# Fitting a nanobody to the helices of an anti-sigma factor antagonist

The target is a bacterial anti-sigma factor antagonist, one of the small proteins that help control which genes a bacterium switches on. The binder is a nanobody of 114 residues, and both chains are numbered straight through from their first residue.

Target sequence: MTEDTSAVQLEKISPGHYILKGQLSFKSVPEFWTKNREVFFADKSDSLDIDLSQLGRSDSSGLALLVEWYREAEMQNKKITFFNLPSQMYDIARISGLNDVLPLALRSS

Starting nanobody: QVQLVESGGGLVQAGGSLRLSCAASGSISGAYFLGWYRQAPGKQRELVAAILGRFLPLYADSVKGRFTLSRDNAKNTVYLQMNSLKPEDTAVYYCNVQLSGSYWGQGTQVTVSS

Structure prediction before any mutation:
Amino acid sequence: MTEDTSAVQLEKISPGHYILKGQLSFKSVPEFWTKNREVFFADKSDSLDIDLSQLGRSDSSGLALLVEWYREAEMQNKKITFFNLPSQMYDIARISGLNDVLPLALRSS
Amino acid sequence: QVQLVESGGGLVQAGGSLRLSCAASGSISGAYFLGWYRQAPGKQRELVAAILGRFLPLYADSVKGRFTLSRDNAKNTVYLQMNSLKPEDTAVYYCNVQLSGSYWGQGTQVTVSS
Repeated sequence: MTEDTSAVQLEKISPGHYILKGQLSFKSVPEFWTKNREVFFADKSDSLDIDLSQLGRSDSSGLALLVEWYREAEMQNKKITFFNLPSQMYDIARISGLNDVLPLALRSS
Repeated sequence: QVQLVESGGGLVQAGGSLRLSCAASGSISGAYFLGWYRQAPGKQRELVAAILGRFLPLYADSVKGRFTLSRDNAKNTVYLQMNSLKPEDTAVYYCNVQLSGSYWGQGTQVTVSS
């Protein structure tokens, strides 16, 4: 395994605007989720834009993260949008029926 | 302030099944993470199965198709159904629930004989 395959990074660009980097997998997703929830709650913006253009290869664990993140944002009355979902992840989402559930967009506003 | 008690471990022959339970002393409906870990002798504790929040369980490749994680919020209990058990599944299994804090059980031994 390379040193980057289990590392996922959430980089804040500005209030409410983030870039997600790395690979979303069974190894990386649970640790990312449990350690980074406070970043989500600490941001005072009513909306969160998450740029996914720099994600590497990902699997169904990555989609599970996006679904749960969306549900958590809804519970906190925050609007979340996932921008630039890589085509490989979009294909998995379509097969799984999630492409119409997730708040996806093609570019940042 | 949540206490977790695992049960359901034991000795089983390869190919057999066990159902682990993790009973919580309080509500787990608000948990943002529910997980089962295992630690075999001489190895580090590893995640086996997890739910992030309420749905979409995740599984390690080594147990996919054999293990099923579920929850019963009315009983404040998390389950791990383990089918087609193999000797390499032998380990102490631990339940982890994260709410306002991270809570762990004492563990339950699973031993799979060949």

Every structure and every outcome below was computed; nothing was measured at the bench, and whether any of these designs really binds is unknown.

The modelled site lies mostly on target helices. It offers a greasy patch (V29, P30, A64, L65, V67, with F26 on a neighbouring loop), the aromatic W33, an acid at E68 and two bases at R37 and R71. In the starting nanobody, Y32 and F33 of CDR1 covered the stretch around P30, W33, T34 and R37. In CDR2, L52 sat against P30, W33 and E68, F55 lay on R71, L56 reached A64 and V67, and L58 met F26 and S61. Framework residues L47 and A60 also touched F26, and Q98 of CDR3 rested on T34.

Each design below carried two replacements, tested against the incumbent, meaning the best design so far.

Design 1 made two neighbouring replacements in CDR2, F to R at position 55 and L to S at position 56. Introducing this pair was predicted to lower binding to the target by a wide margin, so the incumbent stayed. The binder's F55 had covered the target's R71, and L56 had touched A64 and V67. With R55 and S56, the model no longer settled on a trustworthy placement. One plausible reason is that two greasy contacts were given up at once, with a positive charge arriving near another.

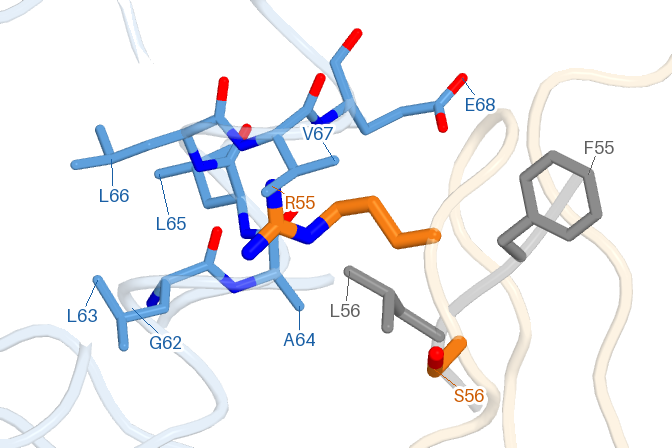
F55R and L56S laid onto the earlier design's pose, near A64, V67 and E68 of the target (old side chains gray, new ones orange, target residues blue). Each close-up shows one of several predicted models, with close polar atoms joined by dashes; a bond that most other predictions lack is treated as absent in the text.

Design 2 stayed in CDR2, with L to M at position 52 and L to F at position 58. Note: this pair was expected to weaken the complex with the target, and severely; the incumbent held. The binder's L52 had rested on the target's P30, W33 and E68, while L58 had sat against F26 and S61. Neither new side chain could be placed with confidence. Both are still greasy, so lost hydrophobicity is an unlikely cause; a poorer fit of shape is my guess.

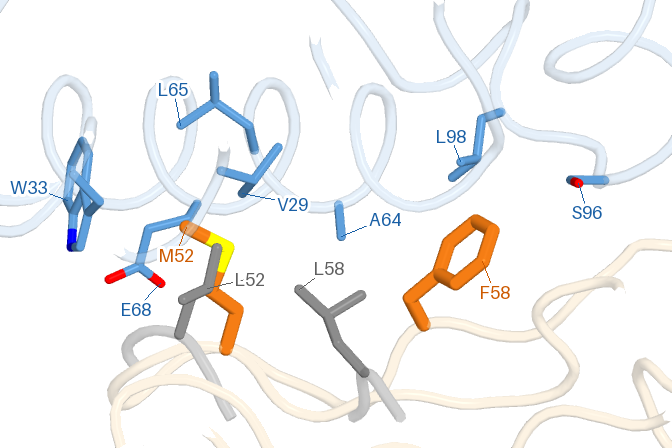
L52M and L58F, with V29, W33, A64 and E68 of the target.

Design 3 combined F to M at position 33 in CDR1 with L to F at position 56 in CDR2. The binder with these replacements was predicted to bind the target far less avidly than the incumbent, which was kept. The binder's F33 had lain against the target's P30 and T34, and L56 against A64 and V67. The new pair left no reliable picture of the interface. M33 gives up an aromatic ring beside P30, which may have contributed, though F56 came along and the two effects can't be separated.

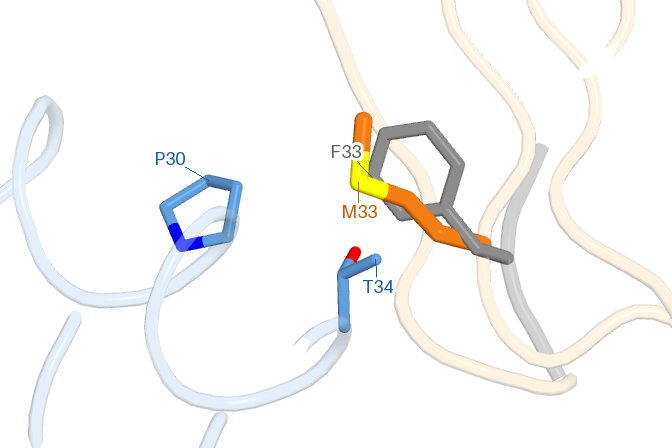
F33M, beside P30 and T34 of the target.

Design 4 put S in place of F at position 33 and V in place of L at position 52. I'd call this pair a clear loser for predicted binding to the target, and the incumbent carried on. F33 had covered the target's P30 and T34; L52 had reached P30, W33 and E68. After the change, the modelled complex lost its definition. Both new side chains are smaller than the old ones, so the likely cost was greasy surface buried around P30.

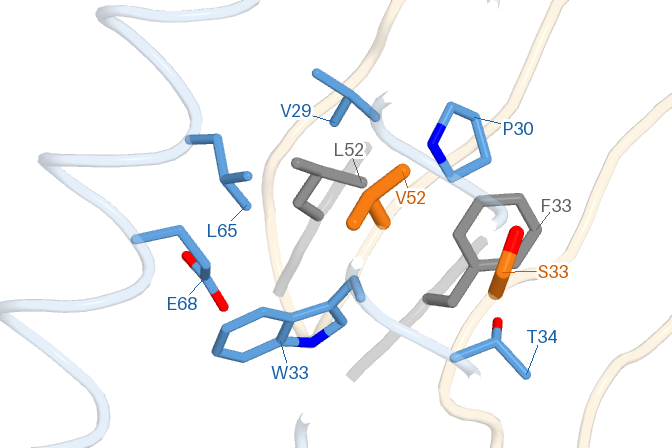
F33S and L52V, facing P30, W33, T34 and E68 of the target.

Design 5 paired Y to F at position 32 in CDR1 with L to F at position 56 in CDR2. Introducing the two was predicted to lower binding to the target greatly, and the incumbent was retained. The binder's Y32 had touched the target's T34 and R37 while its backbone hydrogen-bonded to W33; L56 had touched A64 and V67. No dependable placement emerged for the new pair. Y32F removes only a hydroxyl, and the contacts don't explain so large a loss.

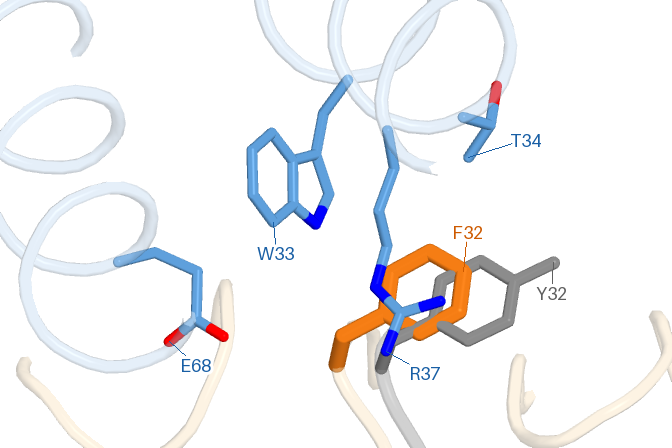
Y32F, with W33, T34 and R37 of the target.

Design 6 changed L to S at position 58 in CDR2 and Q to E at position 98 in CDR3. Note: the pair was expected to weaken the complex with the target by a large margin, leaving the incumbent in place. L58 had filled a spot against the target's F26 and S61, and Q98 had leaned on T34. The model could not dock the new version convincingly. A small polar serine is a poor stand-in for leucine next to F26, which probably hurt; what E98 added is unclear.

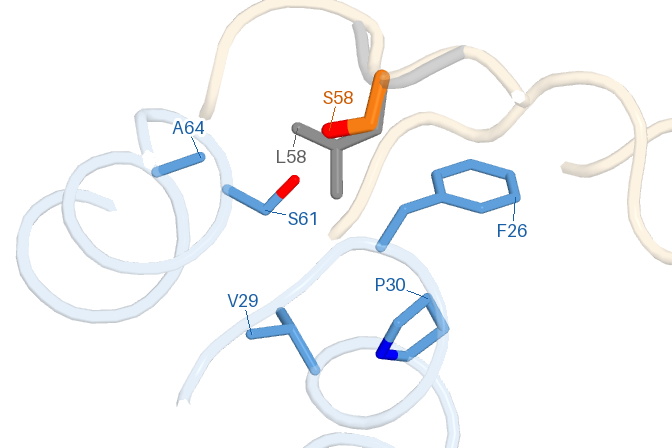
L58S laid onto the earlier design's pose, near F26, P30 and S61 of the target.

Design 7 introduced two aromatics into CDR2, G to F at position 53 and L to Y at position 56. The binder carrying them was predicted to bind the target much less avidly than the incumbent, which remained the base. The binder's G53 had only grazed the target's E68, while L56 had touched A64 and V67. With both aromatics in, the docking became uncertain. Glycine has no side chain at all, so a bulky ring at position 53 may simply have needed room that wasn't there.

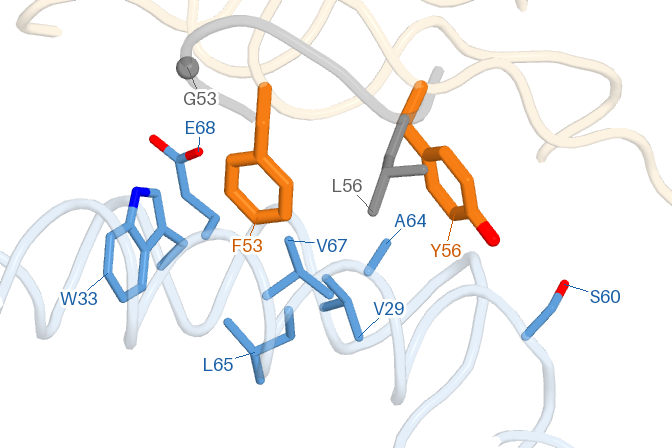
G53F and L56Y, with W33, A64, V67 and E68 of the target.

Design 8 replaced Y with D at position 32 in CDR1 and F with Y at position 55 in CDR2. I'd call the pair a heavy loser for predicted binding to the target; the incumbent survived. Y32 had lain on the target's T34 and R37, with its backbone bonded to W33, and F55 had covered R71. The altered nanobody had no well-defined seat on the target. Aspartate could in principle attract R37, but it lacks tyrosine's broad ring, and that loss may have mattered more.

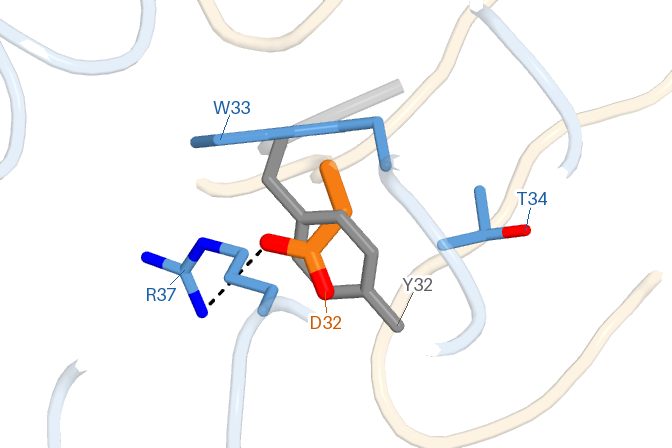
Y32D, near W33, T34 and R37 of the target.

Design 9 set L to S at position 56 beside P to I at position 57, both in CDR2. Introducing these replacements was predicted to raise binding to the target, and the design became the new incumbent. The binder's L56 had touched the target's A64 and V67. S56 instead met E68, hydrogen-bonding to it through both side chain and backbone. Position 57 had no steady contact before or after. Nearby, L52 gained V29 and A64, and the backbone of R54 bonded to E68. Serine's polarity suits an acidic neighbour, though I57 may have helped indirectly.

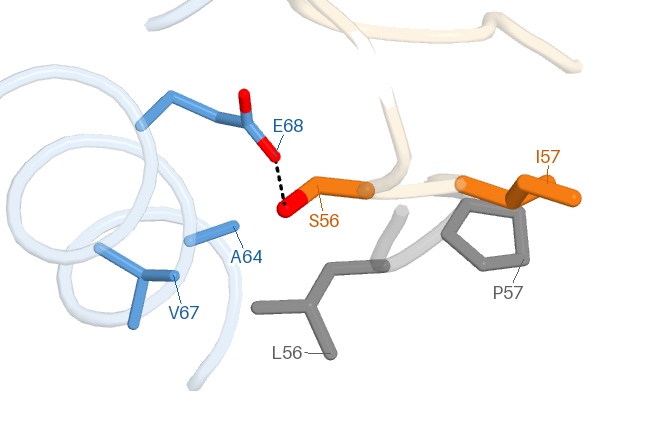
L56S and P57I, beside A64, V67 and E68 of the target.

Design 10, built on that new base, took F to R at position 33 and S to V at position 56. Note: this pair was expected to weaken the complex with the target severely, and the incumbent stayed. F33 had rested on the target's P30 and T34, and S56 had held E68 with its hydrogen bonds. Afterwards the modelled interface was no longer credible. Valine's side chain cannot hydrogen-bond to E68, a likely part of the loss, although R33 also put a charge beside P30.

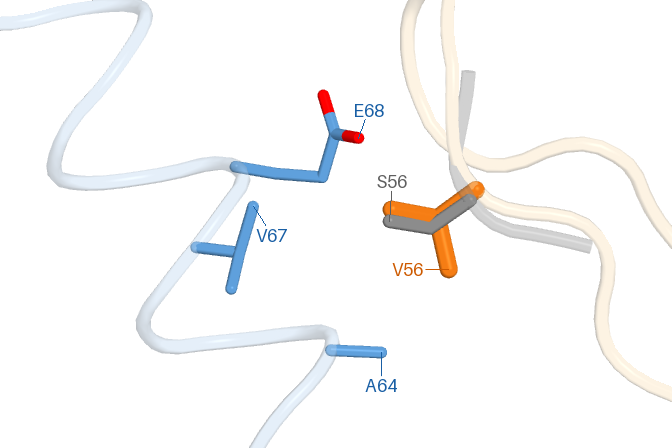
S56V laid onto the earlier design's pose, facing A64, V67 and E68 of the target.

Design 11 tried L to D at position 52 and L to Y at position 58, both in CDR2. The binder with this pair was predicted to bind the target far less avidly than the incumbent, which was kept. By now the binder's L52 touched the target's V29, W33, A64 and E68, and L58 still sat on F26 and S61. The replacements left the binding pose unresolved. An aspartate at position 52 would bring a negative charge towards the negative E68, so repulsion is a reasonable suspect.

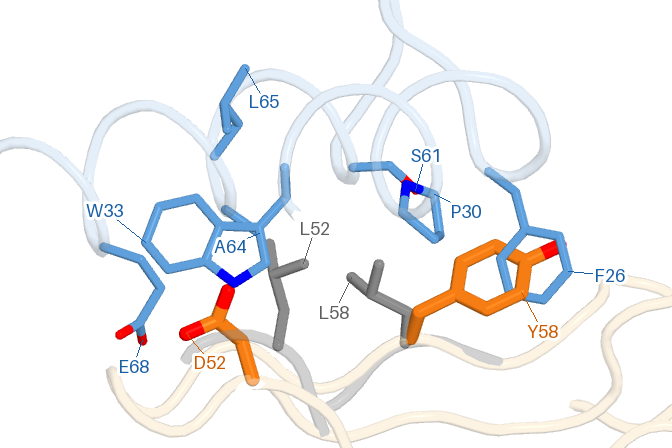
L52D and L58Y laid onto the earlier design's pose, near F26, W33, S61 and E68 of the target.

Design 12 joined Y to F at position 32 with L to M at position 58. I'd call it a marked loser for predicted binding to the target, so the incumbent went on unchanged. Y32 had been touching the target's T34, R37 and F41, with its backbone bonded to W33, and L58 had met F26 and S61. The model lost its grip on how the partners fit. Both replacements are conservative, and the contacts alone don't say why the predicted drop was so large.

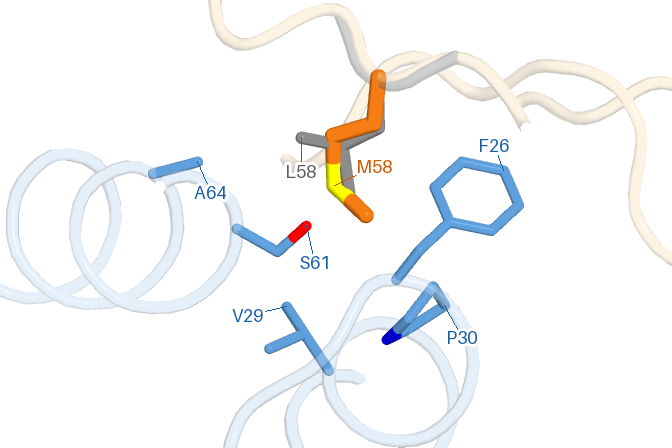
L58M, with F26, P30, S61 and A64 of the target.

Design 13 placed K for G at position 53 and I for L at position 58. Introducing the pair was predicted to lower binding to the target sharply, and the incumbent stood. The binder's G53 had made only slight contact with the target's W33 and E68; L58 had its usual place against F26 and S61. No placement of the new version could be trusted. Lysine might have been drawn to E68, yet any such attraction did not rescue the design. Isoleucine is as greasy as leucine but branches differently, which may have spoiled the fit.

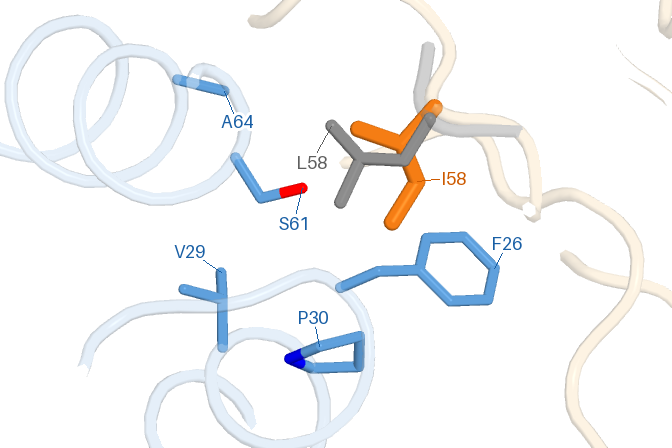
L58I laid onto the earlier design's pose, beside F26, P30 and S61 of the target.

Design 14 switched R to D at position 54 and F to K at position 55, side by side in CDR2. Note: the two were expected to weaken the complex with the target by a wide margin; the incumbent was not displaced. R54 had touched the target's M75, F55 had covered R71, and the backbones of both had bonded to E68. This time the binder was modelled in a different pose, where D54 hydrogen-bonded to S60 and K55 found no steady partner. Trading a positive charge for a negative one near E68 probably disfavoured the old arrangement.

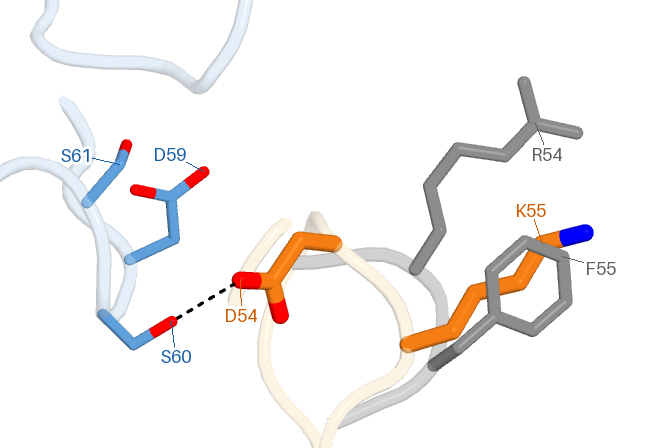
R54D and F55K, with the old binder laid onto the new pose near D59, S60 and S61 of the target.

Design 15 put F for L at position 52 and I for Y at position 59, again in CDR2. The binder so changed was predicted to bind the target far less avidly than the incumbent, which was retained. L52 had been in contact with the target's V29, W33, A64 and E68, whereas Y59 had merely brushed F26. The new interface could not be modelled with any assurance. Phenylalanine is larger than leucine and may have been too big for a spot already bordered by four target residues.

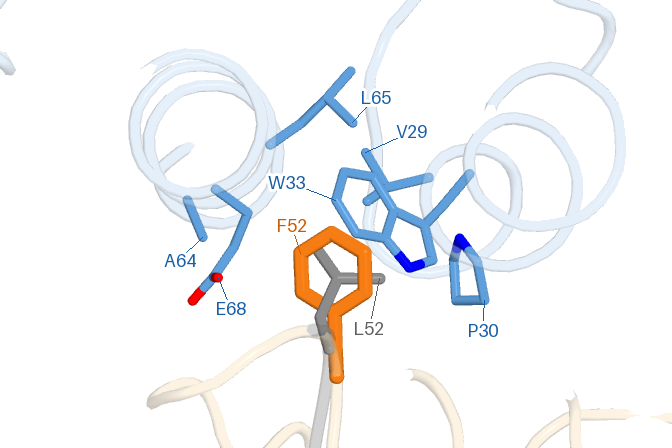
L52F, among V29, W33, A64 and E68 of the target.

Design 16 coupled Y to D at position 32 with L to I at position 52. I'd call this pair a serious loser for predicted binding to the target, and the incumbent kept its place. The binder's Y32 had covered the target's T34, R37 and F41, its backbone bonded to W33, while L52 had touched V29, W33, A64 and E68. Confidence in the complex fell away. Swapping an aromatic ring for a small charged group beside F41 is the likelier problem, but I52 cannot be cleared.

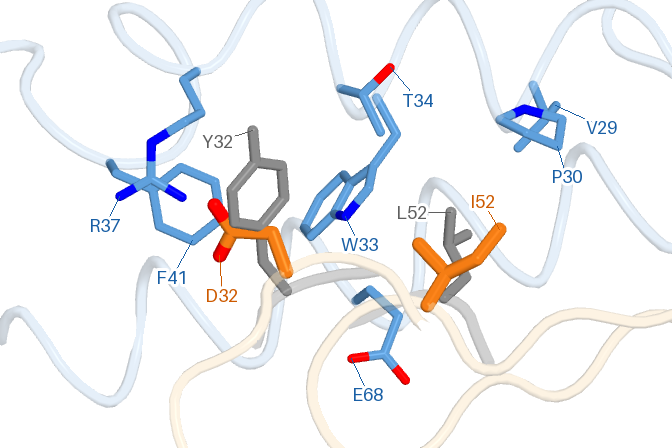
Y32D and L52I laid onto the earlier design's pose, near V29, W33, R37 and F41 of the target.

Design 17 combined F to R at position 55 in CDR2 with L to I at position 99 in CDR3. Introducing the pair was predicted to raise binding to the target, and the design took over as the incumbent. R55 still lay along the target's R71 despite their like charges, but the backbone bond from position 55 to E68 was gone. At position 99, where leucine had barely met R37, isoleucine's backbone hydrogen-bonded to it, and S56 also reached A64. That new bond may account for some of the gain; the arginine pairing doesn't obviously do so.

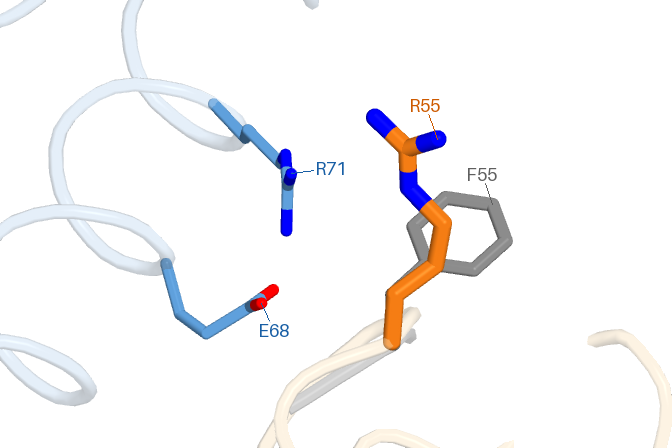
F55R, close to E68 and R71 of the target.

Design 17 finished as the overall best, predicted to be far better than the starting nanobody, with a confidently modelled interface. It differs from the start by F55R, L56S, P57I and L99I.

Final nanobody: QVQLVESGGGLVQAGGSLRLSCAASGSISGAYFLGWYRQAPGKQRELVAAILGRRSILYADSVKGRFTLSRDNAKNTVYLQMNSLKPEDTAVYYCNVQISGSYWGQGTQVTVSS

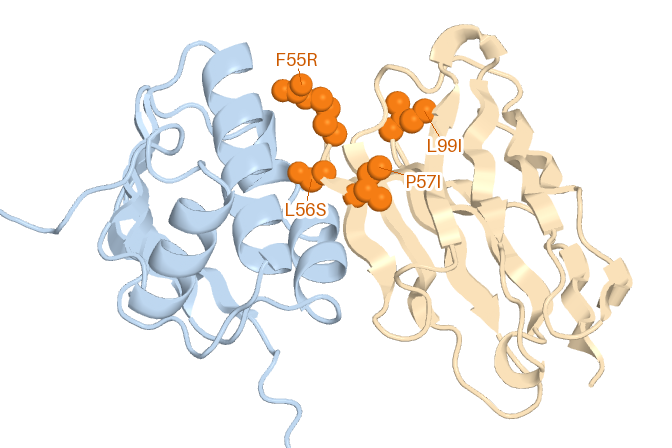
The whole final complex, with the target pale blue, the binder pale orange and the side chains that differ from the start shown as orange spheres.

What does this target want from a binder? The predictions favor a greasy, closely fitted centre. Position 52 did best as leucine, against the target's V29, W33, A64 and E68; M, V, D, F and I all appeared in failed pairs. Position 58 also did best as leucine, against F26 and S61, with F, S, Y, M and I faring badly in company. In CDR1, the predictions favor keeping Y32 over T34, R37 and F41, and F33 over P30 and T34.

Around that centre, polarity pays where the target offers a partner. Serine at position 56 suits E68, while F and Y there, and later V, came only in losing pairs. Arginine at position 54 is worth keeping near E68 and M75. Arginine at position 55 was tolerated beside R71 in the final design, but lysine there lost its contact in a shifted pose. At position 99, isoleucine goes with a backbone bond to R37. L47, A60 and Q98 complete the contacts; the first two were never varied, and Q98 only once.

The things to avoid are a negative charge at position 52 facing E68, and bulk or charge at position 53, where glycine sits close to the target. Every design changed two positions, so these are leanings rather than isolated effects. Context matters too: R55 and S56 failed together in the starting nanobody, yet both are in the final one, alongside I57 and I99.